What makes a better antibody Fv against the sulfur carrier protein ThiS

Target, ThiS from Pseudomonadota: MSETLHVQLNGETRRLEPGATITALLEAERLAERRVAVEVNGEIVPRGRHAEHALRDGDKIEIVHALGGG

Starting Fv, numbered sequentially along each chain: VH: QVQLVQSGAEVKKPGSSVKVSCKASGGTFIKYIYSWVRQAPGQGLEWMGGIQPIFELANYAQKFQGRVTITADESTSTAYMELSSLRSEDTAVYYCARDGQNVFERSPDGGIYLGIWGQGTTVTVSS VL: QSALTQPASVSASPGQSITISCTGTSSDVRLLSYVSWYQQHPGKAPKLLIFDVSKRPSGVSHRFSGSKSGNTASLTISGLQAEDEADYYCASDSEKNWLVFGTGTKVTVL

Co-folded model of the target and the binder:
Amino acid sequence: MSETLHVQLNGETRRLEPGATITALLEAERLAERRVAVEVNGEIVPRGRHAEHALRDGDKIEIVHALGGG
Amino acid sequence: QVQLVQSGAEVKKPGSSVKVSCKASGGTFIKYIYSWVRQAPGQGLEWMGGIQPIFELANYAQKFQGRVTITADESTSTAYMELSSLRSEDTAVYYCARDGQNVFERSPDGGIYLGIWGQGTTVTVSS
Amino acid sequence: QSALTQPASVSASPGQSITISCTGTSSDVRLLSYVSWYQQHPGKAPKLLIFDVSKRPSGVSHRFSGSKSGNTASLTISGLQAEDEADYYCASDSEKNWLVFGTGTKVTVL
């Protein structure tokens, strides 16, 4: 039986549907159109792998934005 | 220990270009922001621009816009600065420097600060 | 590009305290939000002294302190020593650029 996932996103607890990918998380956070970098459990997940990377219960996820212009 | 090692001194003619390299060791290269700073003889520090390798995103000071290109190569952990259309006024020491925090540790609204500096590369432009 | 203005020079005797100012234009709302300070001895690369206005990196003497008020950031060197004779630069982000340096201050120990 699939159960709701509990992850840490930038230090805050989030609940995700079973089978959620990084892409799904970015869509839920309204970041799909933003230039972001993603780290799961200390490892960078390249943008080309976001759609296939399934998140797991207890994952620690960091999402950061590019530094903007002045 | 983190180090930034720059390429050697260059002597160039007016109108040519120079490309200076900055090899980083002792950290995860792609997670940091790199800046290029120059100093003409007897003058102050000038920030020329910087790059966020993880985003392939650069920012350039207005004074250098159009003449400077800053790039990074993750496979060699090396940042580059290329300055074109050289003039005698471009004679300076060129430094690379790394932000003190990796991008995943930095506050979203925070600025950068240059925690690690390369040894400098002297570029002399003369006919 | 936004300017950060510092006094050209400051001097004092050993043991005294000095303060170096770094004043930004009021037209750039990001100037001095996050300030860093650098020390440079002749012929050497700059060294970070202060970041985030007032934080000292590991290994930097407690004699160096940073603060800010209004459009002015300040670096204070207490207990001035001969080795403090150097050039000092403030830096900050601006609205257009990730970093901008101040004009620099030469500190002379009398």

All structures and binding outcomes here are computed predictions, and none comes from a measurement.

1. This design puts aspartate in place of VH Phe55, valine in place of VH Phe104 and valine in place of VH Ile112. Phe55 (CDR-H2) lies against ThiS Arg35 to Ala37 and Val64 to Ala66. In CDR-H3, Phe104 covers ThiS Ala37 to Glu39, Ile44, Glu62 and Val64, while Ile112 grazes ThiS Leu67. The design ranks far worse than the start, which remains the working design. No reliable pose emerges. Removing both aromatic rings probably costs nonpolar contact, but no single mutation can be blamed.

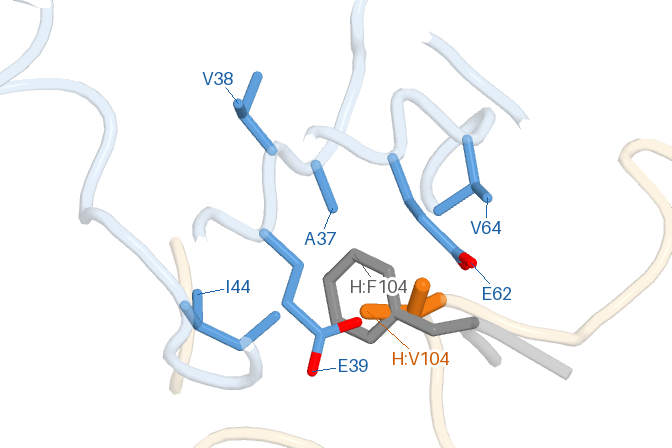
Valine (new side chain, orange) in place of VH Phe104 (old, gray), with ThiS residues in blue, including Ala37, Ile44 and Val64. Each close-up shows one of several predicted models, with close polar atoms joined by dashes; the description keeps to bonds found in a majority of the models.

2. Phenylalanine goes in place of VH Gln52, a CDR-H2 residue that contacts ThiS Ala66 and Leu67 and hydrogen-bonds to the Leu67 backbone. The ranking is about the same, so Gln52 stays. The ring rests on Leu67 but cannot make that bond, suggesting an even trade of polar for nonpolar contact.

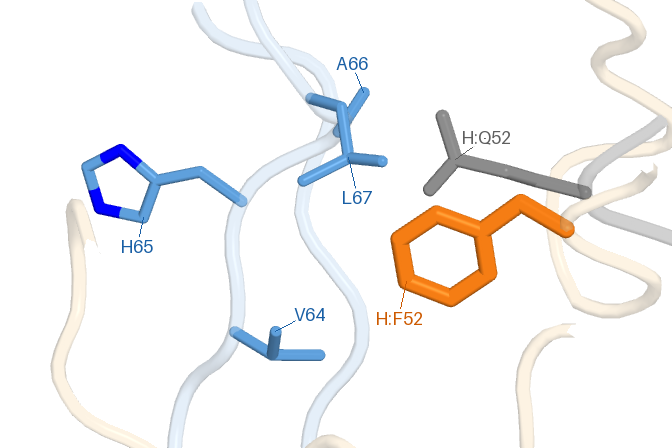
Phenylalanine in place of VH Gln52, beside ThiS Val64 to Leu67.

3. Next is proline in place of VH Glu105, which has no lasting target contact from CDR-H3. This ranks better and becomes the working design. Proline only brushes ThiS Asn10, but the pose shifts: VH Thr28 gains a hydrogen bond to ThiS Glu39, and VH Lys31 adds a salt bridge to ThiS Glu62. Some packing is lost, including VH Phe104 on ThiS Ala37. Proline may restrain the loop, and removing a negative charge may suit this acidic patch.

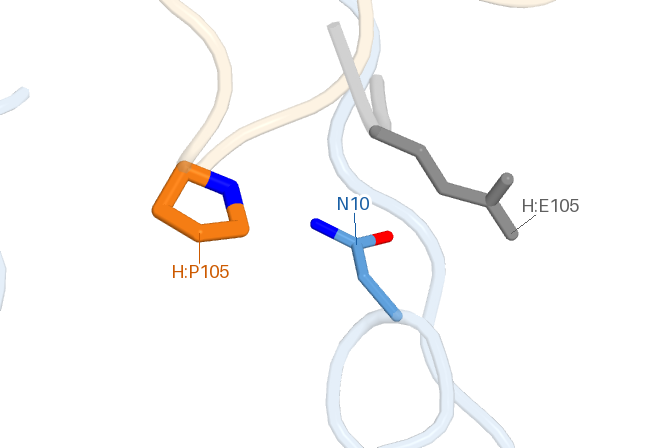
Proline in place of VH Glu105 near ThiS Asn10, with the earlier binder overlaid on the new pose.

4. Here threonine goes in place of VH Gln52, serine in place of VH Ile54 and leucine in place of VH Val103. Gln52 now bonds to the backbone of ThiS His65 and Leu67, Ile54 sits on ThiS Ala37 and Ile44, and Val103 meets ThiS Asn10 and Glu62 to Val64. The combination ranks far worse and is dropped. Its pose is too uncertain to read. A small polar serine plausibly suits Ala37 and Ile44 poorly, though the other mutations may contribute.

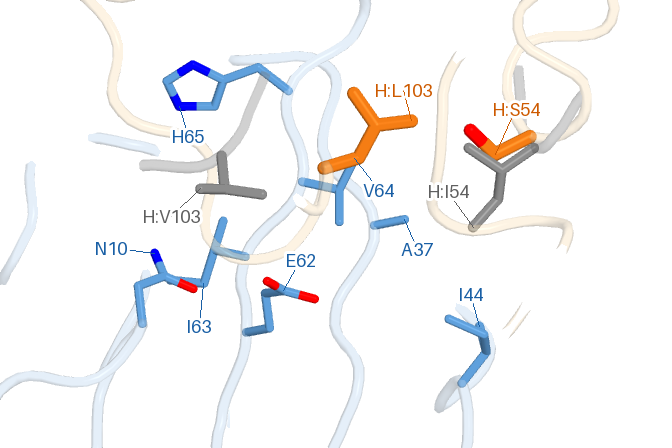
Leucine in place of VH Val103 and serine in place of VH Ile54, overlaid on the earlier pose near ThiS Ala37, Ile44 and Val64.

5. The mutations are aspartate in place of VH Phe55, histidine in place of VH Asp109 and methionine in place of VL Trp98. Phe55 still covers the patch around ThiS Ala37 and Val64, Asp109 skims ThiS Gly69, and Trp98 (CDR-L3) leans on ThiS Leu67. Ranking far worse, this design is discarded. Again there is no dependable pose. Asp55 is shared with design 1, and burying its charge on a largely nonpolar patch is a likely cost, though it is not tested alone.

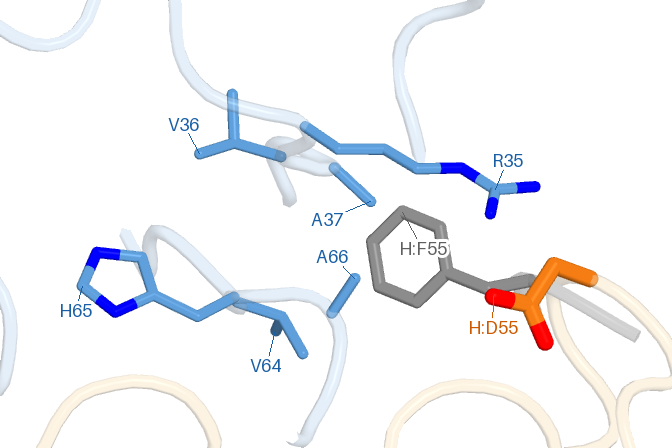
Aspartate in place of VH Phe55, overlaid on the earlier pose against ThiS Arg35 to Ala37 and Val64 to Ala66.

6. This design has isoleucine in place of VH Leu57, leucine in place of VH Asn102 and threonine in place of VH Val103. Leu57 (CDR-H2) lightly touches ThiS Arg35, Ala66 and Leu67, Asn102 hydrogen-bonds to the ThiS His65 backbone, and Val103 packs around ThiS Ile63. The ranking holds about level, and nothing is kept. Leu102 retains the main-chain bond and reaches Leu67, while Thr103 and Ile57 make only faint contact. Gains and losses may cancel.

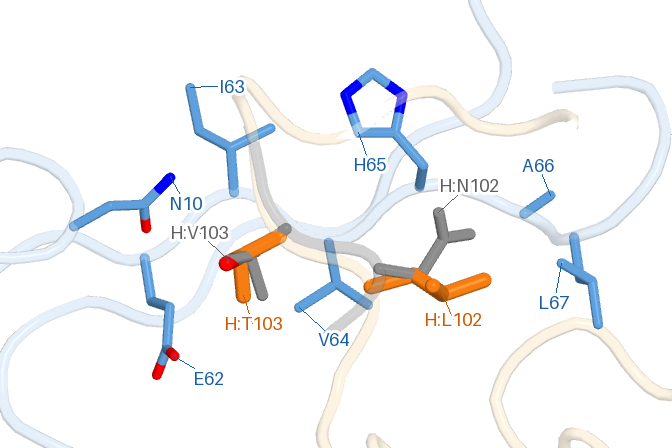
Threonine in place of VH Val103 and leucine in place of VH Asn102, near ThiS Asn10 and Glu62 to Leu67.

7. Serine goes in place of VL Asn97, a CDR-L3 residue with no consistent target contact. It ranks about the same and is not adopted. Serine makes no stable contact either, which probably explains the indifference.

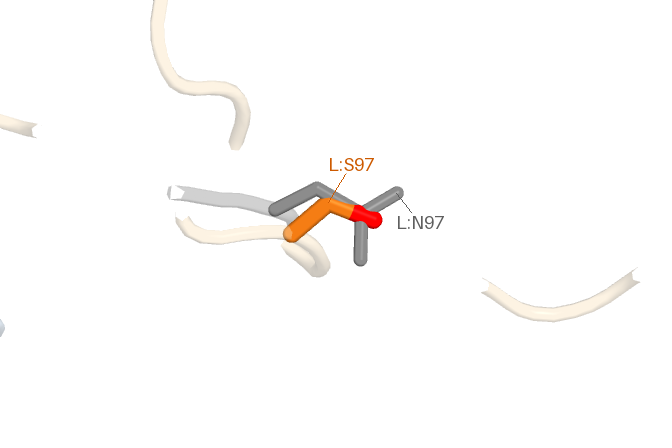
Serine in place of VL Asn97, with no ThiS residue near enough to show.

8. Valine goes in place of VH Phe104, glutamate in place of VH Gly110 and serine in place of VL Asn97. In the current pose, Phe104 contacts ThiS Leu9, Glu29, Leu31, Ile63 and His65, with main-chain bonds to Asn10 and Ile63. The other two lack regular contacts. The result ranks better, and all three join the working design. The pose moves again. Val104 settles on ThiS Glu62 and Val64, Glu110 grazes ThiS Leu67, and Ser97 stays clear. VH Pro105 now packs against ThiS His65 and Leu67 and takes over the main-chain bond to His65 from VH Asn102. This reseating of CDR-H3 may explain the gain, though the mutations share the credit.

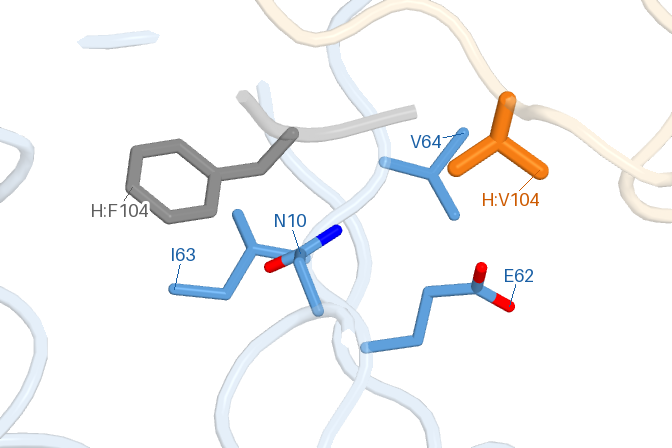
Valine in place of VH Phe104 near ThiS Asn10 and Glu62 to Val64, with the earlier binder overlaid on the new pose.

9. Now come phenylalanine in place of VH Val104, arginine in place of VH Ser107 and threonine in place of VL Lys96. Val104 rests on ThiS Glu62 and Val64, Ser107 brushes ThiS His65 and Leu67, and Lys96 has no persistent contact. This ranks worse, so the working design stands. Phe104 touches the same residues as valine, Arg107 only grazes His65, and Thr96 stays clear. VH Pro105 loses its packing on His65, hinting at a disturbed loop.

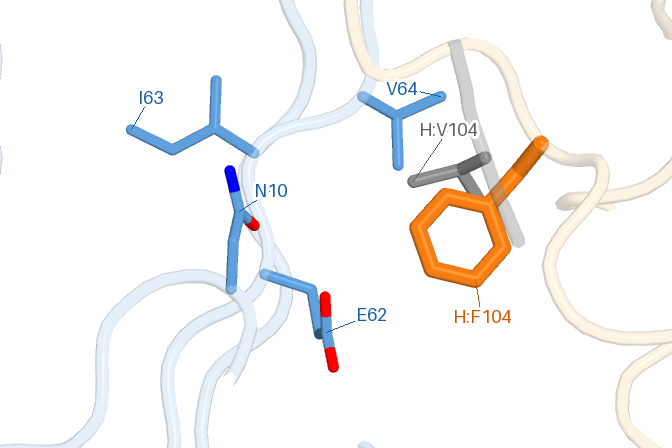
Phenylalanine in place of VH Val104, beside ThiS Asn10 and Glu62 to Val64.

10. Leucine goes in place of VH Ile33, which meets ThiS Leu67 from CDR-H1. The design ranks worse, and isoleucine stays. Leucine still contacts Leu67, and VH Gln52 and Ile112 close in on it too, but VH Pro105 loses that contact and its hold on ThiS His65. The different branching may rearrange the packing around Leu67 at the expense of CDR-H3.

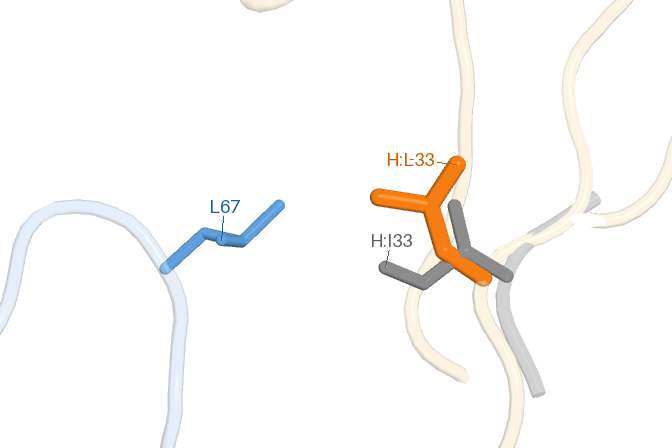
Leucine in place of VH Ile33, next to ThiS Leu67.

11. The single mutation is isoleucine in place of VH Leu57, which now packs against ThiS Leu67. The ranking is essentially unchanged, and leucine remains. Isoleucine only skims ThiS Arg35, Ala66 and Leu67, so close packing here appears to matter little.

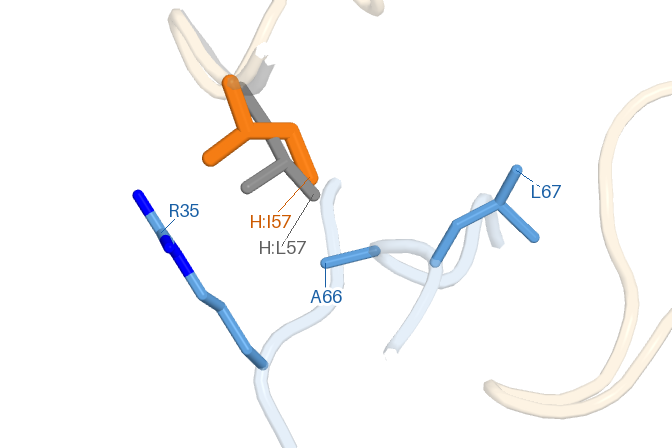
Isoleucine in place of VH Leu57, near ThiS Arg35, Ala66 and Leu67.

12. This design carries valine in place of VH Ile33, lysine in place of VH Arg106 and leucine in place of VH Ile112. Ile33 contacts ThiS Leu67, Ile112 brushes it, and the Arg106 backbone bonds to ThiS His65. It ranks worse and is set aside. Lys106 keeps the bond, and Val33 and Leu112 both pack on Leu67. Despite added contacts elsewhere, VH Pro105 lets go of His65, and VH Pro108 loses its main-chain bond to ThiS Gly68. The echo of design 10 points tentatively to position 33.

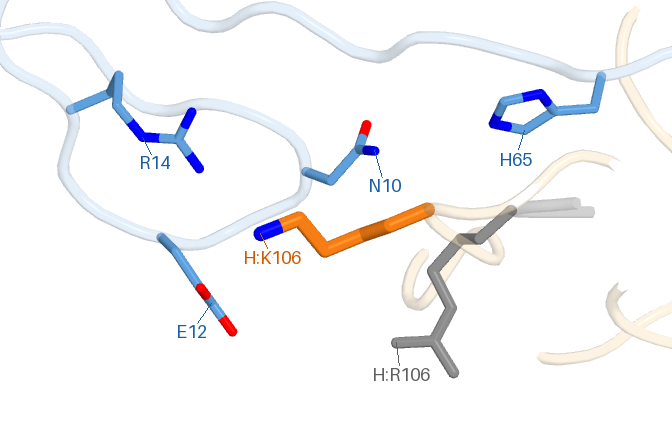
Lysine in place of VH Arg106, near ThiS Asn10, Glu12, Arg14 and His65.

13. Phenylalanine goes in place of VH Val104, this time alone, where valine lies on ThiS Glu62 and Val64. It ranks worse, so valine is retained. The ring has the same partners, and VH Pro108 even gains contact with ThiS His65, so the contacts do not explain the drop. A compact side chain may simply fit this loop arrangement better.

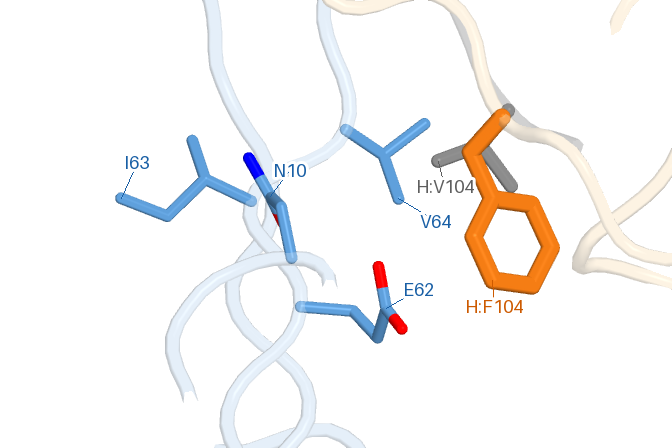
Phenylalanine in place of VH Val104, with ThiS Asn10, Glu62, Ile63 and Val64.

14. Valine goes in place of VH Ile54, the CDR-H2 residue on ThiS Ala37 and Ile44. This ranks better and becomes the working design. Valine keeps both contacts, while VH Ile30 gains packing on Ile44 and VH Thr28 bonds to the ThiS Gly42 backbone. Trimming a methyl group while staying nonpolar probably lets CDR-H1 approach more closely.

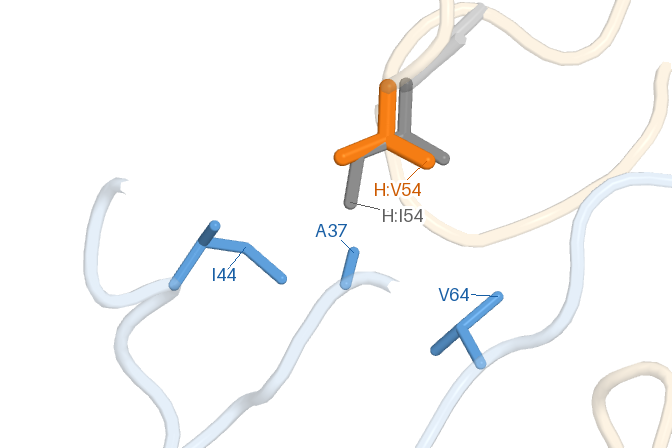
Valine in place of VH Ile54, by ThiS Ala37, Ile44 and Val64.

15. Asparagine goes in place of VH Lys31, threonine in place of VH Leu57 and arginine in place of VH Pro108. Lys31 (CDR-H1) forms salt bridges with ThiS Glu39 and Glu62, Leu57 lightly touches ThiS Arg35, Ala66 and Leu67, and Pro108 has a main-chain bond to ThiS Gly68. The design ranks far worse and goes no further. Asn31 hydrogen-bonds to Glu39 and touches ThiS Val64, Thr57 loses contact, and Arg108 meets ThiS Arg34 instead of Gly68. Losing the salt bridges is a likely cause, although these mutations cannot be separated.

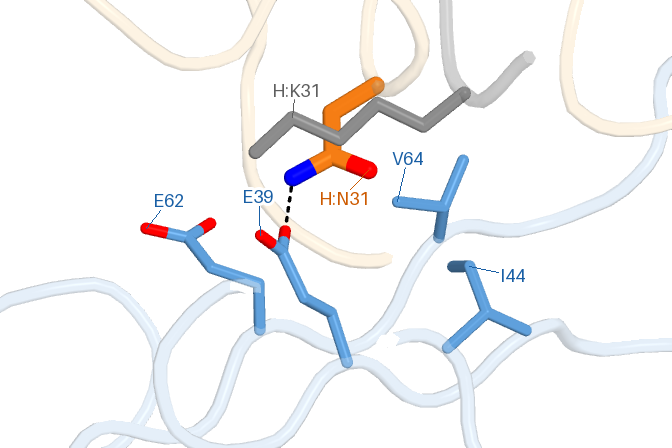
Asparagine in place of VH Lys31, near ThiS Glu39, Ile44, Glu62 and Val64.

16. Histidine goes in place of VH Lys31, the partner of ThiS Glu39 and Glu62. On its own, this ranks far worse, and lysine stays. Histidine hydrogen-bonds to Glu39 but forms no salt bridge. VH Thr28 loses its bonds to ThiS Glu39 and Gly42, and VH Val104 leaves Glu62. A shorter, mostly neutral side chain seems unable to satisfy the paired glutamates.

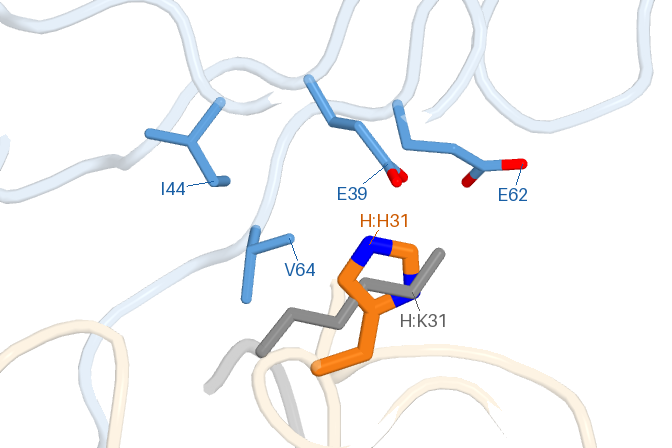
Histidine in place of VH Lys31, near ThiS Glu39 and Glu62.

17. Arginine goes in place of VH Lys31, which bridges ThiS Glu39 and Glu62. This ranks worse, leaving the working design unchanged. Arginine keeps the salt bridge to Glu39 but misses Glu62, as does VH Val104. Positive charge apparently limits the damage relative to histidine, while lysine's compact tip may fit the two carboxylates best.

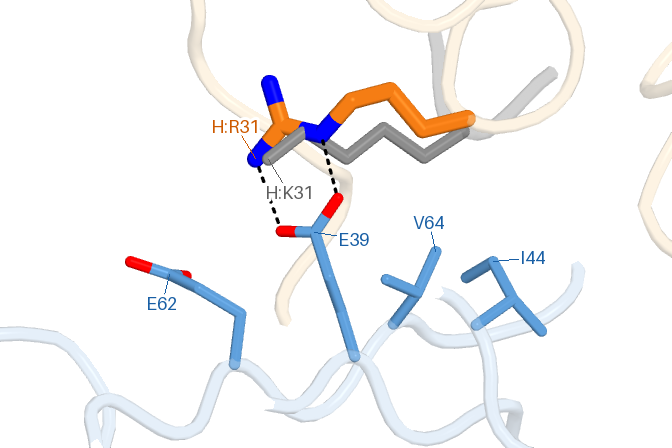
Arginine in place of VH Lys31, near ThiS Glu39 and Glu62.

The best overall is design 14, which ranks far better than the start and has a confidently predicted interface. It carries VH Val54, Val104, Pro105 and Glu110, plus VL Ser97.

Final sequence: VH: QVQLVQSGAEVKKPGSSVKVSCKASGGTFIKYIYSWVRQAPGQGLEWMGGIQPVFELANYAQKFQGRVTITADESTSTAYMELSSLRSEDTAVYYCARDGQNVVPRSPDEGIYLGIWGQGTTVTVSS VL: QSALTQPASVSASPGQSITISCTGTSSDVRLLSYVSWYQQHPGKAPKLLIFDVSKRPSGVSHRFSGSKSGNTASLTISGLQAEDEADYYCASDSEKSWLVFGTGTKVTVL

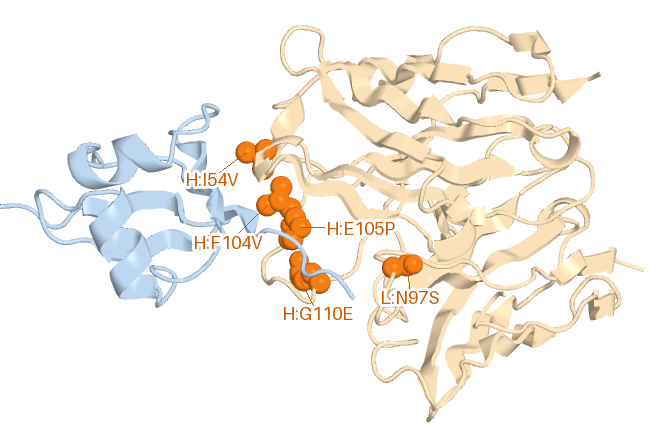
The final complex, with ThiS pale blue, the Fv pale orange and side chains that differ from the start as orange spheres.

Against ThiS, the predictions favor lysine at VH 31 to pair with the target's Glu39 and Glu62, supported by hydrogen bonds from VH Thr28. They favor a small nonpolar valine at VH 54 over the target's Ala37 and Ile44. Keeping VH Phe55 on the neighbouring patch also looks sensible, though that evidence comes only from combined mutations.

In CDR-H3, the preferred arrangement has valine at VH 104 on the target's Glu62 and Val64, proline at VH 105 against its His65, and a main-chain bond from VH Pro108 to its Gly68. VH Ile33 and VL Trp98 help enclose the target's Leu67. VL 97 tolerates serine, and VH 57 tolerates isoleucine.

The predictions argue against replacing VH Lys31, even with arginine, reshaping VH Ile33, or restoring the ring at VH 104 in this loop. More tentatively, they disfavor polar or charged side chains at VH 54 and 55.